Nanobody replacements against an Aquimonas ArsR/SmtB family transcription factor

A lone tyrosine is the only aromatic residue of this site on an ArsR/SmtB family transcription factor from Aquimonas. It sits on a strand, beside helices that carry leucines and basic side chains. The binder is a nanobody (VHH), and both chains are numbered sequentially. All structures here are models, and every binding effect is predicted from them rather than measured.

Target, possibly one domain of the protein: MQSDLALRRLAALAQPTRLALFRRLLRRGSEGVSASWLMAEFGIGGTALSFHLKALLRAGLIDGVSSPDGPRYRAQPRALGELLEAIAAECCIEAERGCDLDRRSNPPTTATLAVPLRTQEPLHAPA

Starting nanobody: DVQLVESGGGLVQAGGSLGLSCAASGTIFSDGIVGWYRQAPGKQREMVATSLDDETLNYADSAKGRFTISRDNAKNTVYLQMNSLKPEDTAVYYCNYWELDYDGGGDNYWGQGTQVTVSS

Computed backbone of the complex, before any changes:
Amino acid sequence: MQSDLALRRLAALAQPTRLALFRRLLRRGSEGVSASWLMAEFGIGGTALSFHLKALLRAGLIDGVSSPDGPRYRAQPRALGELLEAIAAECCIEAERGCDLDRRSNPPTTATLAVPLRTQEPLHAPA
Amino acid sequence: DVQLVESGGGLVQAGGSLGLSCAASGTIFSDGIVGWYRQAPGKQREMVATSLDDETLNYADSAKGRFTISRDNAKNTVYLQMNSLKPEDTAVYYCNYWELDYDGGGDNYWGQGTQVTVSS
């Protein structure tokens, strides 16, 4: 991914409304949603929504798809994956022995991922 | 009065290539999302490729790596170059323009379609 595109995607997500819109669209999946649905869901007006959607569109984080039933917006999960991969690329430059962020490696050549991702706090089950 | 006219369809053998074009009148493509959609007999219309600008392109998985959308804003025309065609690409191909307006909805325009037939 080119640096200009990565910066555009980061800038598009660095705003509370756009991040929330993008996350909601990811959950709605490939069928997407209409502008009117988004206005109602987020309680925002059409002008504000249009401003945010255009920023996400120009970043390639969402697309607009038409059908005879009307246009719908949907997230592009691959665009997110590409961005995350670009950000993490230098992190995995020593990946010949495994990347500490992506997987656990053989102990002789790399430190294991030491962060305990499983918290020791048990679920607060009543039983 | 927005009008979209597709051309370039026809019969081609599997593995071949075909170029489609869509010319618009009554609007300027640079103000919205242009795209190519297709509908095979008995199936729903599906997106093939869309363009917001020269750098913001989206492809269906079935088209990625084989098809290329491009636009010529000076000619008010969008193109679809189709390579490595397969019989499952057989469909009527439609040009679409989604004119984005300031309220996020916008107007949605379709061409009449052009038939693409890929023989095995």
């Amino acid at each position: 991914m080119q640096s200009d595109l990565a910066l555009r995607r980061l800038a598009a997500l660095a705003q509370p409304t756009r991040l929330a819109l993008f996350r909601r669209l990811l959950r709605r999946g490939s069928e997407g949603v209409s502008a009117s649905w988004l206005m109602a869901e987020f309680g925002i007006g059409g002008t504000a929504l249009s401003f945010h959607l255009k920023a996400l569109l120009r970043a390639g984080l969402i697309d607009g798809v038409s059908s005879p039933d009307g246009p719908r917006y949907r997230a592009q999960p691959r665009a997110l994956g590409e961005l995350l991969e670009a950000i993490a690329a230098e992190c995995c430059i020593e990946a010949e022995r495994g990347c500490d962020l992506d997987r656990r490696s053989n102990p002789p050549t790399t430190a294991t991922l030491a962060v305990p991702l499983r918290t020791q706090e048990p679920l607060h089950a009543p039983a | 009065d927005v009008q979209l006219v597709e051309s370039g369809g026809g019969l081609v053998q599997a593995g071949g290539s075909l170029g489609l074009s869509c010319a618009a009148s009554g609007t300027i493509f640079s103000d919205g999302i242009v795209g190519w959609y297709r509908q095979a007999p008995g199936k729903q219309r599906e997106m093939v490729a869309t363009s917001l600008d020269d750098e913001t392109l989206n492809y269906a998985d079935s088209a990625k790596g084989r098809f290329t959308i491009s636009r010529d804003n000076a000619k008010n025309t969008v193109y679809l170059q189709m390579n490595s065609l397969k019989p499952e690409d057989t469909a009527v191909y439609y040009c679409n323009y989604w004119e984005l307006d300031y309220d996020g909805g916008g107007d949605n325009y379709w061409g009449q379609g052009t038939q693409v037939t890929v023989s095995s």

Each variant is compared with the working design, the best so far. Replacements are always in the binder.

1. Q: What do N58Q and D101L do? Asn58 in CDR2 rests against the target's Asp63, and the backbone of Asp101 in CDR3 hydrogen-bonds to the target's Ser50. A: Computed binding goes down sharply, and the pair is dropped. The model finds no reliable placement, and either replacement could be responsible.

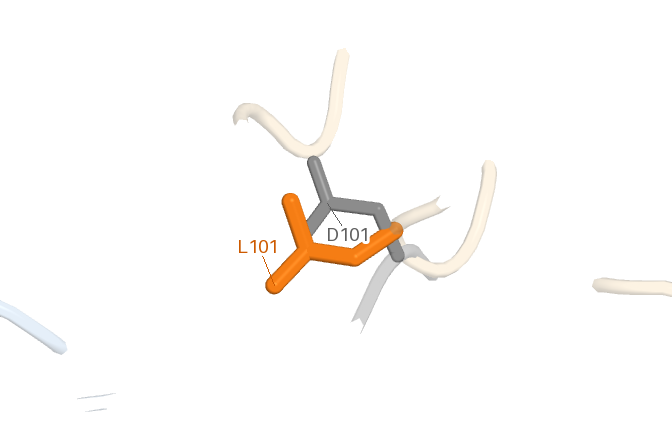
D101L on the earlier pose, with the old side chain gray, the new one orange and no target residue (blue in close-ups) near enough to draw. Here and below, any dashes link polar atoms that lie close in one sampled model; only those that persist from model to model count as bonds in the text.

2. Q: What about I33H with G105M? Ile33 in CDR1 lies against the target's Leu57 and Gly64, while Gly105 in CDR3 grazes its Ala35 and Pro71. A: The pair is predicted to impair binding greatly and is set aside. Docking becomes uncertain. Histidine may be too polar beside leucine, or methionine may crowd the loop.

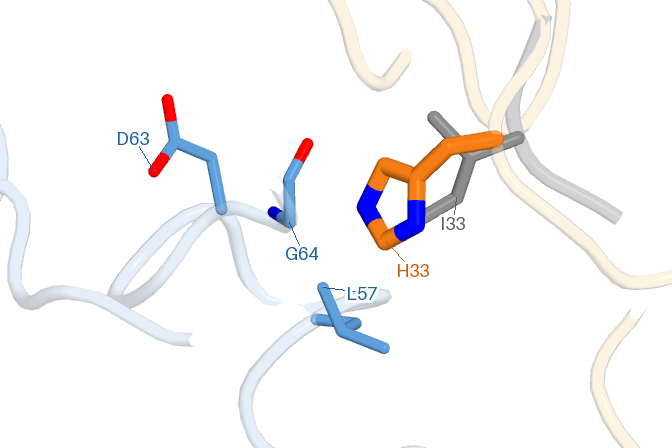
I33H on the earlier pose, with the target's Leu57, Asp63 and Gly64.

3. Q: How do T56N and L100Q fare? Thr56 in CDR2 hydrogen-bonds to the backbone of the target's Arg58, and Leu100 in CDR3 leans on its Lys54. A: Computed binding falls steeply, so neither stays. No dependable pose emerges. Glutamine may cover lysine's hydrocarbon stem less well, though this pair cannot show that.

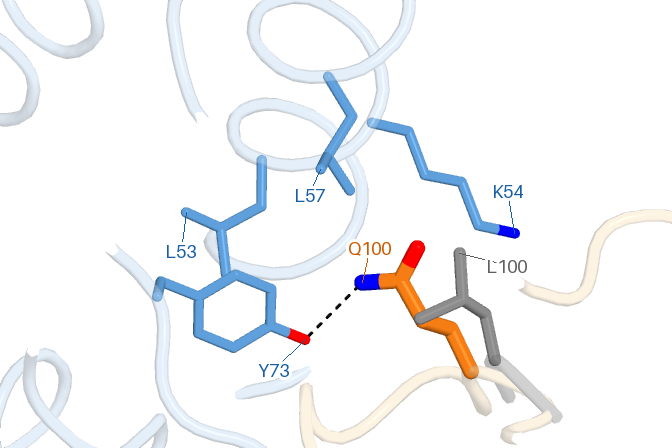
L100Q with the target's Leu53, Lys54, Leu57 and Tyr73.

4. Q: What follows from I33S with D53W? Ile33 meets the target's Leu57 and Gly64, and Asp53 in CDR2 just reaches its Arg58. A: Computed binding goes far down, with no settled pose, and both are discarded. Serine removes nonpolar surface, while tryptophan trades a charge for bulk. Either could matter.

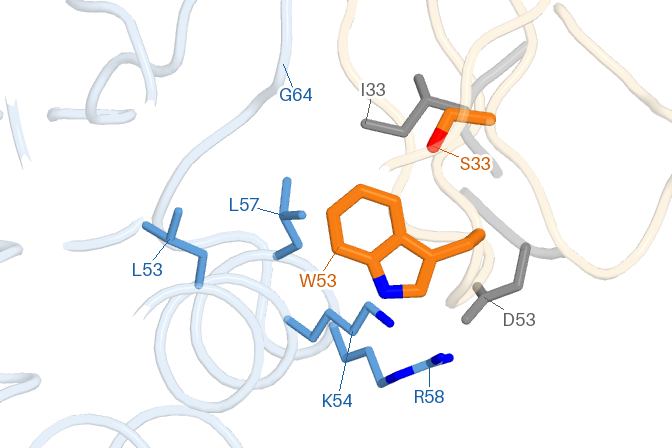
I33S and D53W on the earlier pose, with the target's Lys54, Leu57 and Arg58.

5. Q: What does L100Y do alone, where leucine contacts the target's Lys54? A: It is predicted to impair binding severely, so leucine remains. The placement is unreliable. A broad, rigid ring may fit poorly against this helix.

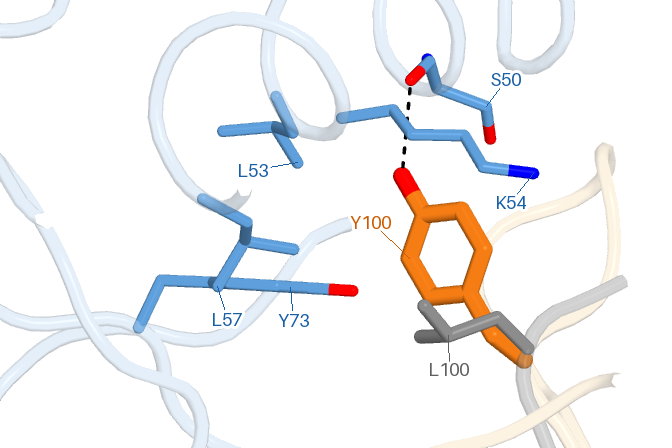
L100Y with the target's Ser50, Leu53, Lys54, Leu57 and Tyr73.

6. Q: What happens with T50S and N58H in CDR2? Thr50 skims the target's Gly64, and Asn58 contacts its Asp63. A: A large fall in computed binding rules out the pair. Without a trustworthy pose, the lost methyl group and the added ring cannot be told apart as causes.

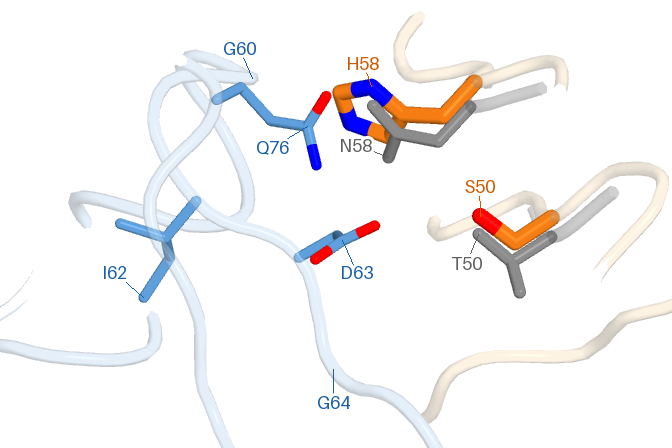
T50S and N58H with the target's Ile62, Asp63 and Gly64.

7. Q: What does G104S do in CDR3, where the glycine backbone hydrogen-bonds to the target's Tyr73? A: Computed binding goes up, and this becomes the working design. Ser104 makes no steady target contact. Instead, the binder's Trp98 gains the target's Val65, and the backbones of Leu100 and Tyr102 bond to the target's Ser50. The binder's Met47 and Asn58 lose their packing. Serine probably acts indirectly, by restricting the loop's shape.

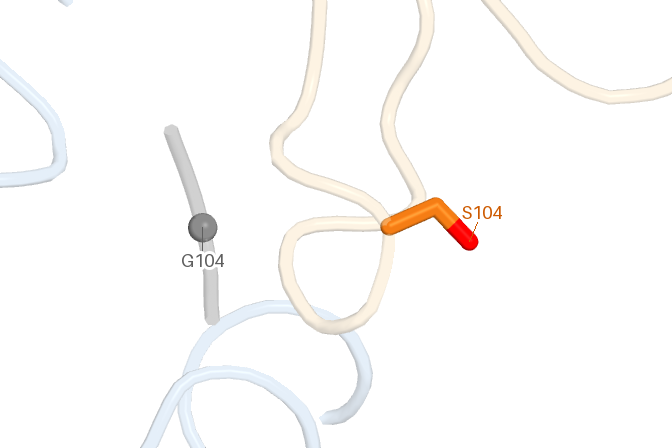
G104S with the old binder laid onto the new pose and no target residue near enough to draw.

8. Q: What comes of E55L with Y102E? Glu55 in CDR2 forms a salt bridge with the target's Arg8. Tyr102 in CDR3 lies against the target's Ala35, Gly46, Ser50 and Tyr73, hydrogen-bonding to the last two. A: The pair is predicted to impair binding greatly and is not kept. The pose is doubtful. Removing a charge partner and an aromatic surface together leaves the cause open.

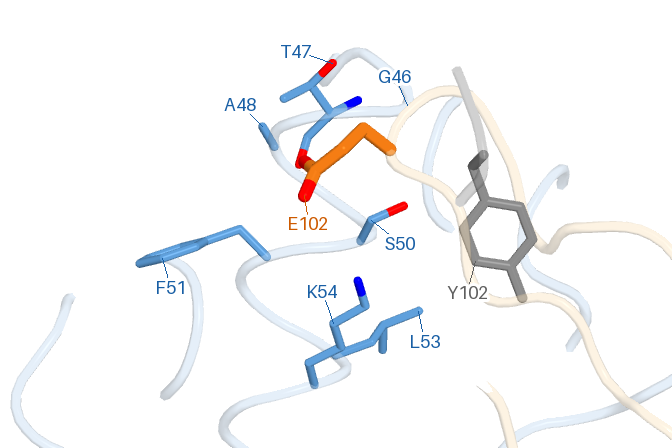
Y102E on the earlier pose, with the target's Gly46, Thr47, Ser50 and Lys54.

9. Q: And Y102K alone, replacing the ring that meets the target's Ala35, Gly46, Ser50 and Tyr73? A: Computed binding goes down, so tyrosine stays. No convincing pose results. A long, charged side chain may suit this uncharged patch poorly.

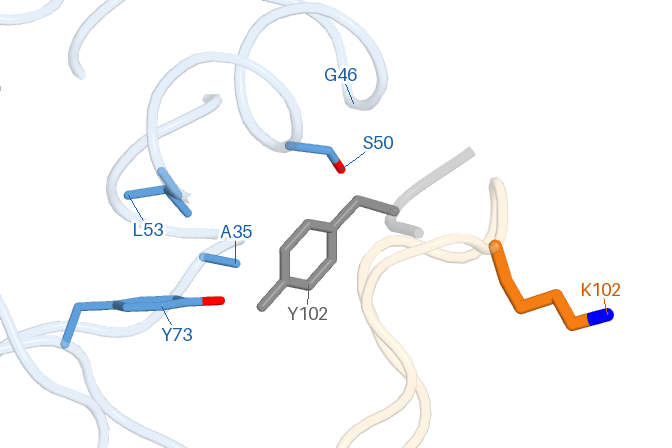
Y102K on the earlier pose, with the target's Ala35, Gly46, Ser50 and Tyr73.

10. Q: What does L52W do in CDR2, where leucine nestles against the target's Leu57 and Arg58? A: Computed binding drops heavily, and the variant is discarded. The model cannot place it with confidence, perhaps because the indole is too large.

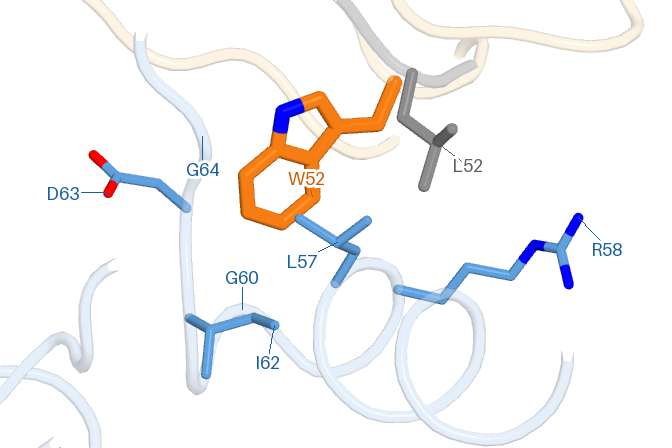
L52W on the earlier pose, with the target's Leu57, Arg58 and Asp63.

11. Q: How does L52E fare at that same contact with the target's Leu57 and Arg58? A: It is predicted to impair binding strongly, so Leu52 stays. Docking is again uncertain. Glutamate could pair with arginine, but burying its charge beside leucine probably costs more.

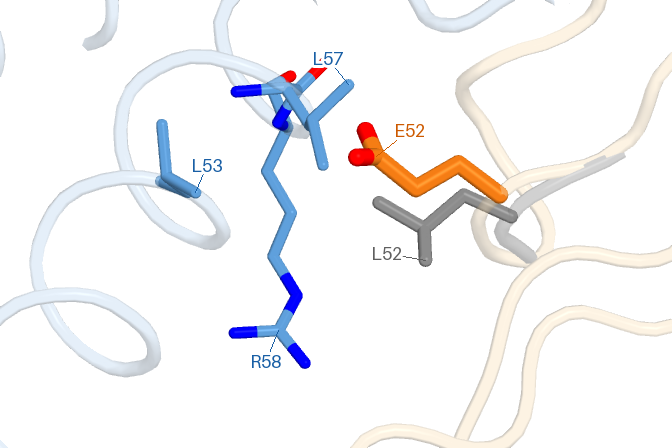
L52E on the earlier pose, with the target's Leu53, Leu57 and Arg58.

12. Q: What about L52F with N58Q? Leu52 contacts the target's Leu57 and Arg58, while Asn58 now only brushes its Asp63. A: Computed binding goes down a long way, with no firm pose, and neither is kept. Aromatic bulk may again be the trouble, but glutamine could also contribute.

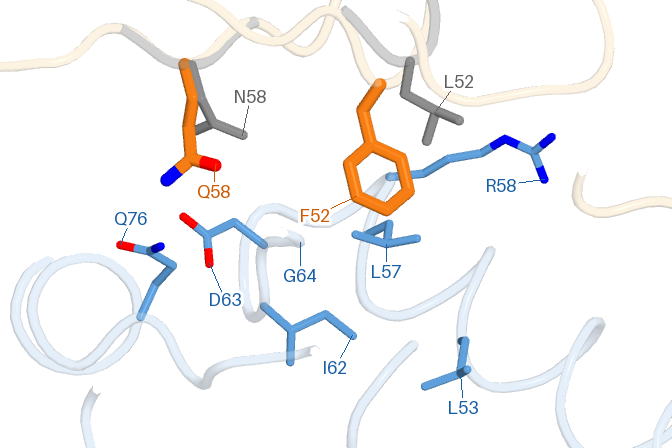
L52F and N58Q on the earlier pose, with the target's Leu57, Arg58 and Asp63.

13. Q: What does L52M do where leucine meets the target's Leu57 and Arg58? A: It is predicted to impair binding, and leucine is retained. Met52 keeps both contacts, and the binder's Asp31 gains a salt bridge to the target's Lys54, so the contacts do not explain the loss. The four replacements here suggest a preference for leucine's compact, branched, nonpolar shape.

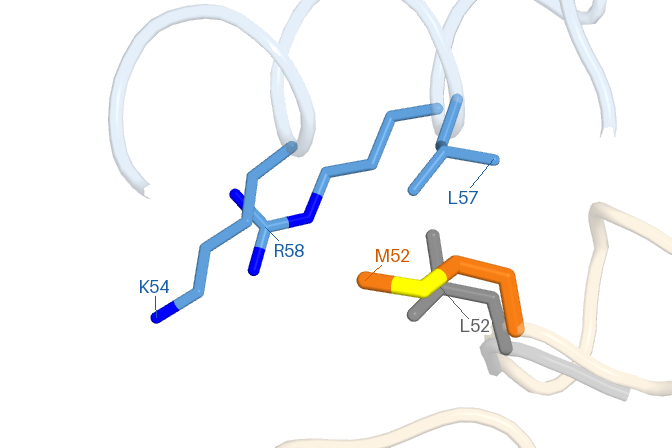
L52M with the target's Lys54, Leu57 and Arg58.

14. Q: What do D101P and Y102T do together? Asp101 now only grazes the target's Ser50, while Tyr102 covers its Ala35, Gly46, Ser50 and Tyr73. A: The pair is predicted to improve binding and joins the working design. Pro101 settles against the target's Ala35, Gly46, Leu49, Ser50 and Leu53, with a backbone bond to Ser50. Thr102 makes only light contact. The binder's Asp103 bonds to the target's Gly46 backbone, Asp31 pairs with the target's Lys54, and Met47 regains the target's Val65, though the binder's Leu52, Trp98 and Leu100 each lose a contact. Proline may stiffen the loop and take over the tyrosine's packing role, but neither replacement is tested alone.

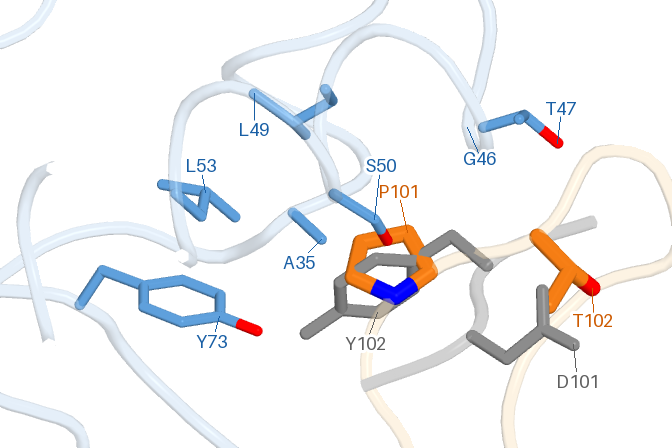
D101P and Y102T with the target's Ala35, Gly46, Leu49, Ser50 and Leu53.

15. Q: How do N96D and E99D fare in CDR3? Asn96 hydrogen-bonds to the target's Ser66, and Glu99 has no lasting contact. A: Computed binding goes up, and both are carried forward. Asp96 keeps the bond, and Asp99 lightly touches the target's Tyr73. The binder's Asn58 regains the target's Asp63, while Trp98 stops packing against Tyr73. A carboxylate may accept serine's hydrogen bond more strongly, though the credit cannot be divided.

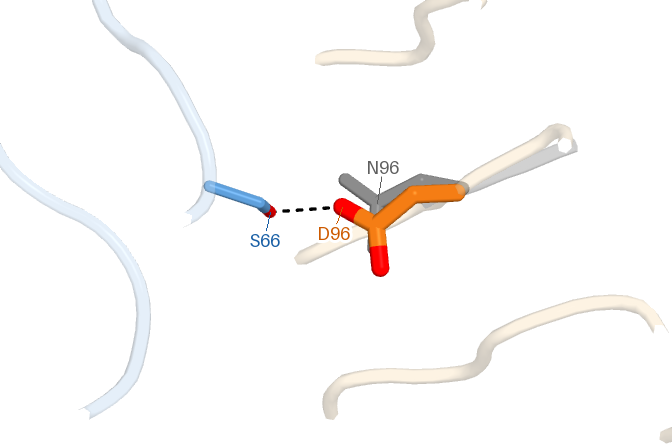
N96D with the target's Ser66.

16. Q: What does N108K do in CDR3, where asparagine rests on the target's Pro71? A: Computed binding goes down, so Asn108 stays. Lys108 keeps that contact and adds a hydrogen bond to the target's Ser66, which leaves the decline unexplained.

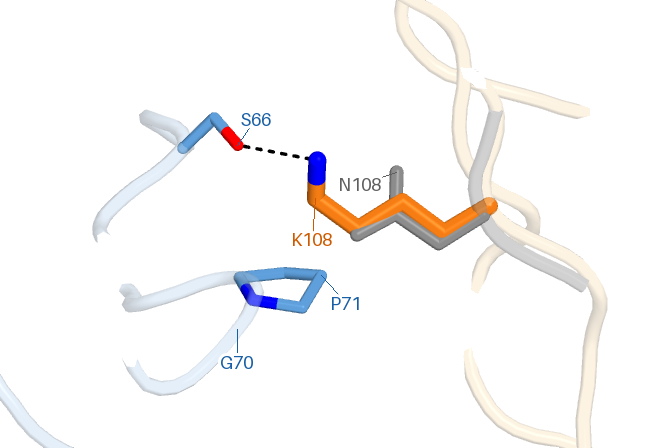
N108K with the target's Ser66, Gly70 and Pro71.

17. Q: What follows from D96H with N108Y? Asp96 bonds to the target's Ser66, and Asn108 touches its Pro71. A: The pair is predicted to impair binding greatly and is dropped. His96 still bonds to Ser66, and Tyr108 lies against the target's Gly70 and Pro71. However, the binder's Tyr37, Met47 and Asn58 lose their hold on the target's Ser66 backbone, Val65 and Asp63, respectively. The added bulk may lever the binder off this strand.

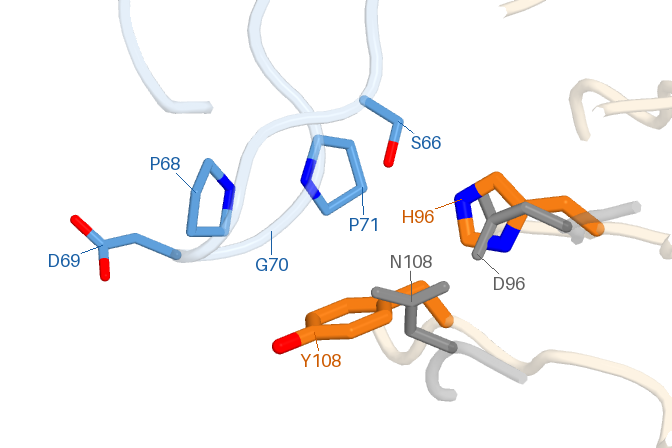
D96H and N108Y with the target's Ser66, Gly70 and Pro71.

18. Q: What does D53Q do, where aspartate now forms a salt bridge with the target's Arg58? A: Computed binding goes down sharply, and Asp53 is retained. Gln53 still hydrogen-bonds to Arg58, the binder's Glu55 gains salt bridges to the target's Arg8 and Arg58, and the two chains' Leu57 residues meet. These gains apparently cannot make up for losing the negative charge at position 53.

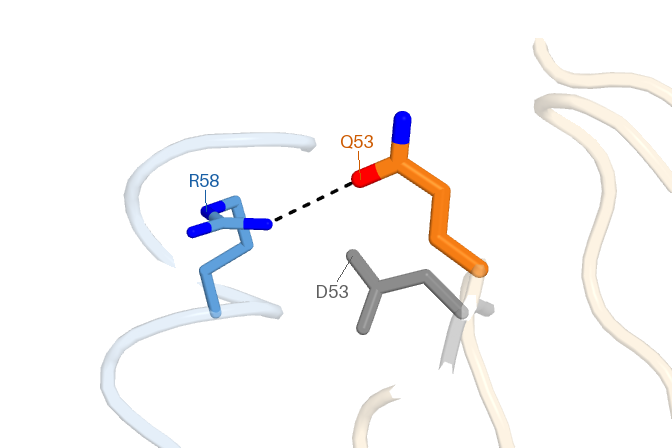
D53Q with the target's Arg58.

The best design overall is variant 15, carrying N96D, E99D, D101P, Y102T and G104S. Its predicted binding is far better than that of the start, although the modelled interface is only moderately confident.

Final nanobody: DVQLVESGGGLVQAGGSLGLSCAASGTIFSDGIVGWYRQAPGKQREMVATSLDDETLNYADSAKGRFTISRDNAKNTVYLQMNSLKPEDTAVYYCDYWDLPTDSGGDNYWGQGTQVTVSS

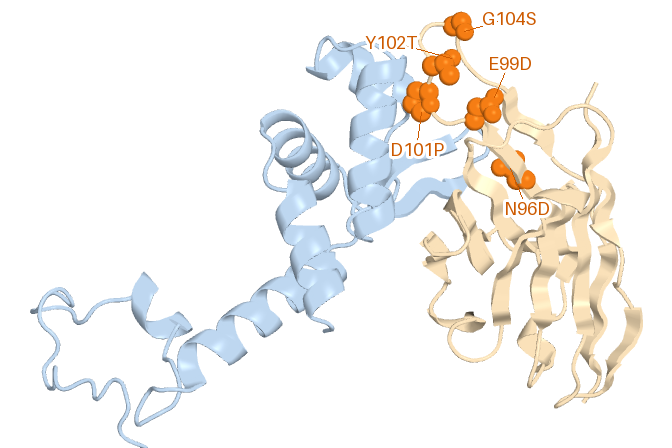
The final complex, with the target pale blue, the binder pale orange and the side chains that differ from the start as orange spheres.

On the target's helices, the predictions favor compact nonpolar side chains: the binder's Ile33 and Leu52 against Leu57, Leu100 against Lys54, and Pro101 against Ala35, Leu49 and Leu53. They favor acidic partners nearby, with the binder's Asp53 facing Arg58, Asp31 facing Lys54, and Asp103 hydrogen-bonding to Gly46 and Thr47. Along the target's strands from Asp63 to Tyr73, the modelled interface rests on the binder's aromatic Tyr37, Trp98 and Trp110, with Met47 on Val65 and the small acceptor Asp96 on Ser66. Within CDR3, serine is favored over glycine at 104, and proline and threonine are supported as a pair at 101 and 102.

The predictions argue against bulk, charge or even methionine at binder position 52, tyrosine at 100, lysine at 102 or 108, and neutral glutamine at 53. Extra contacts alone do not ensure better computed binding.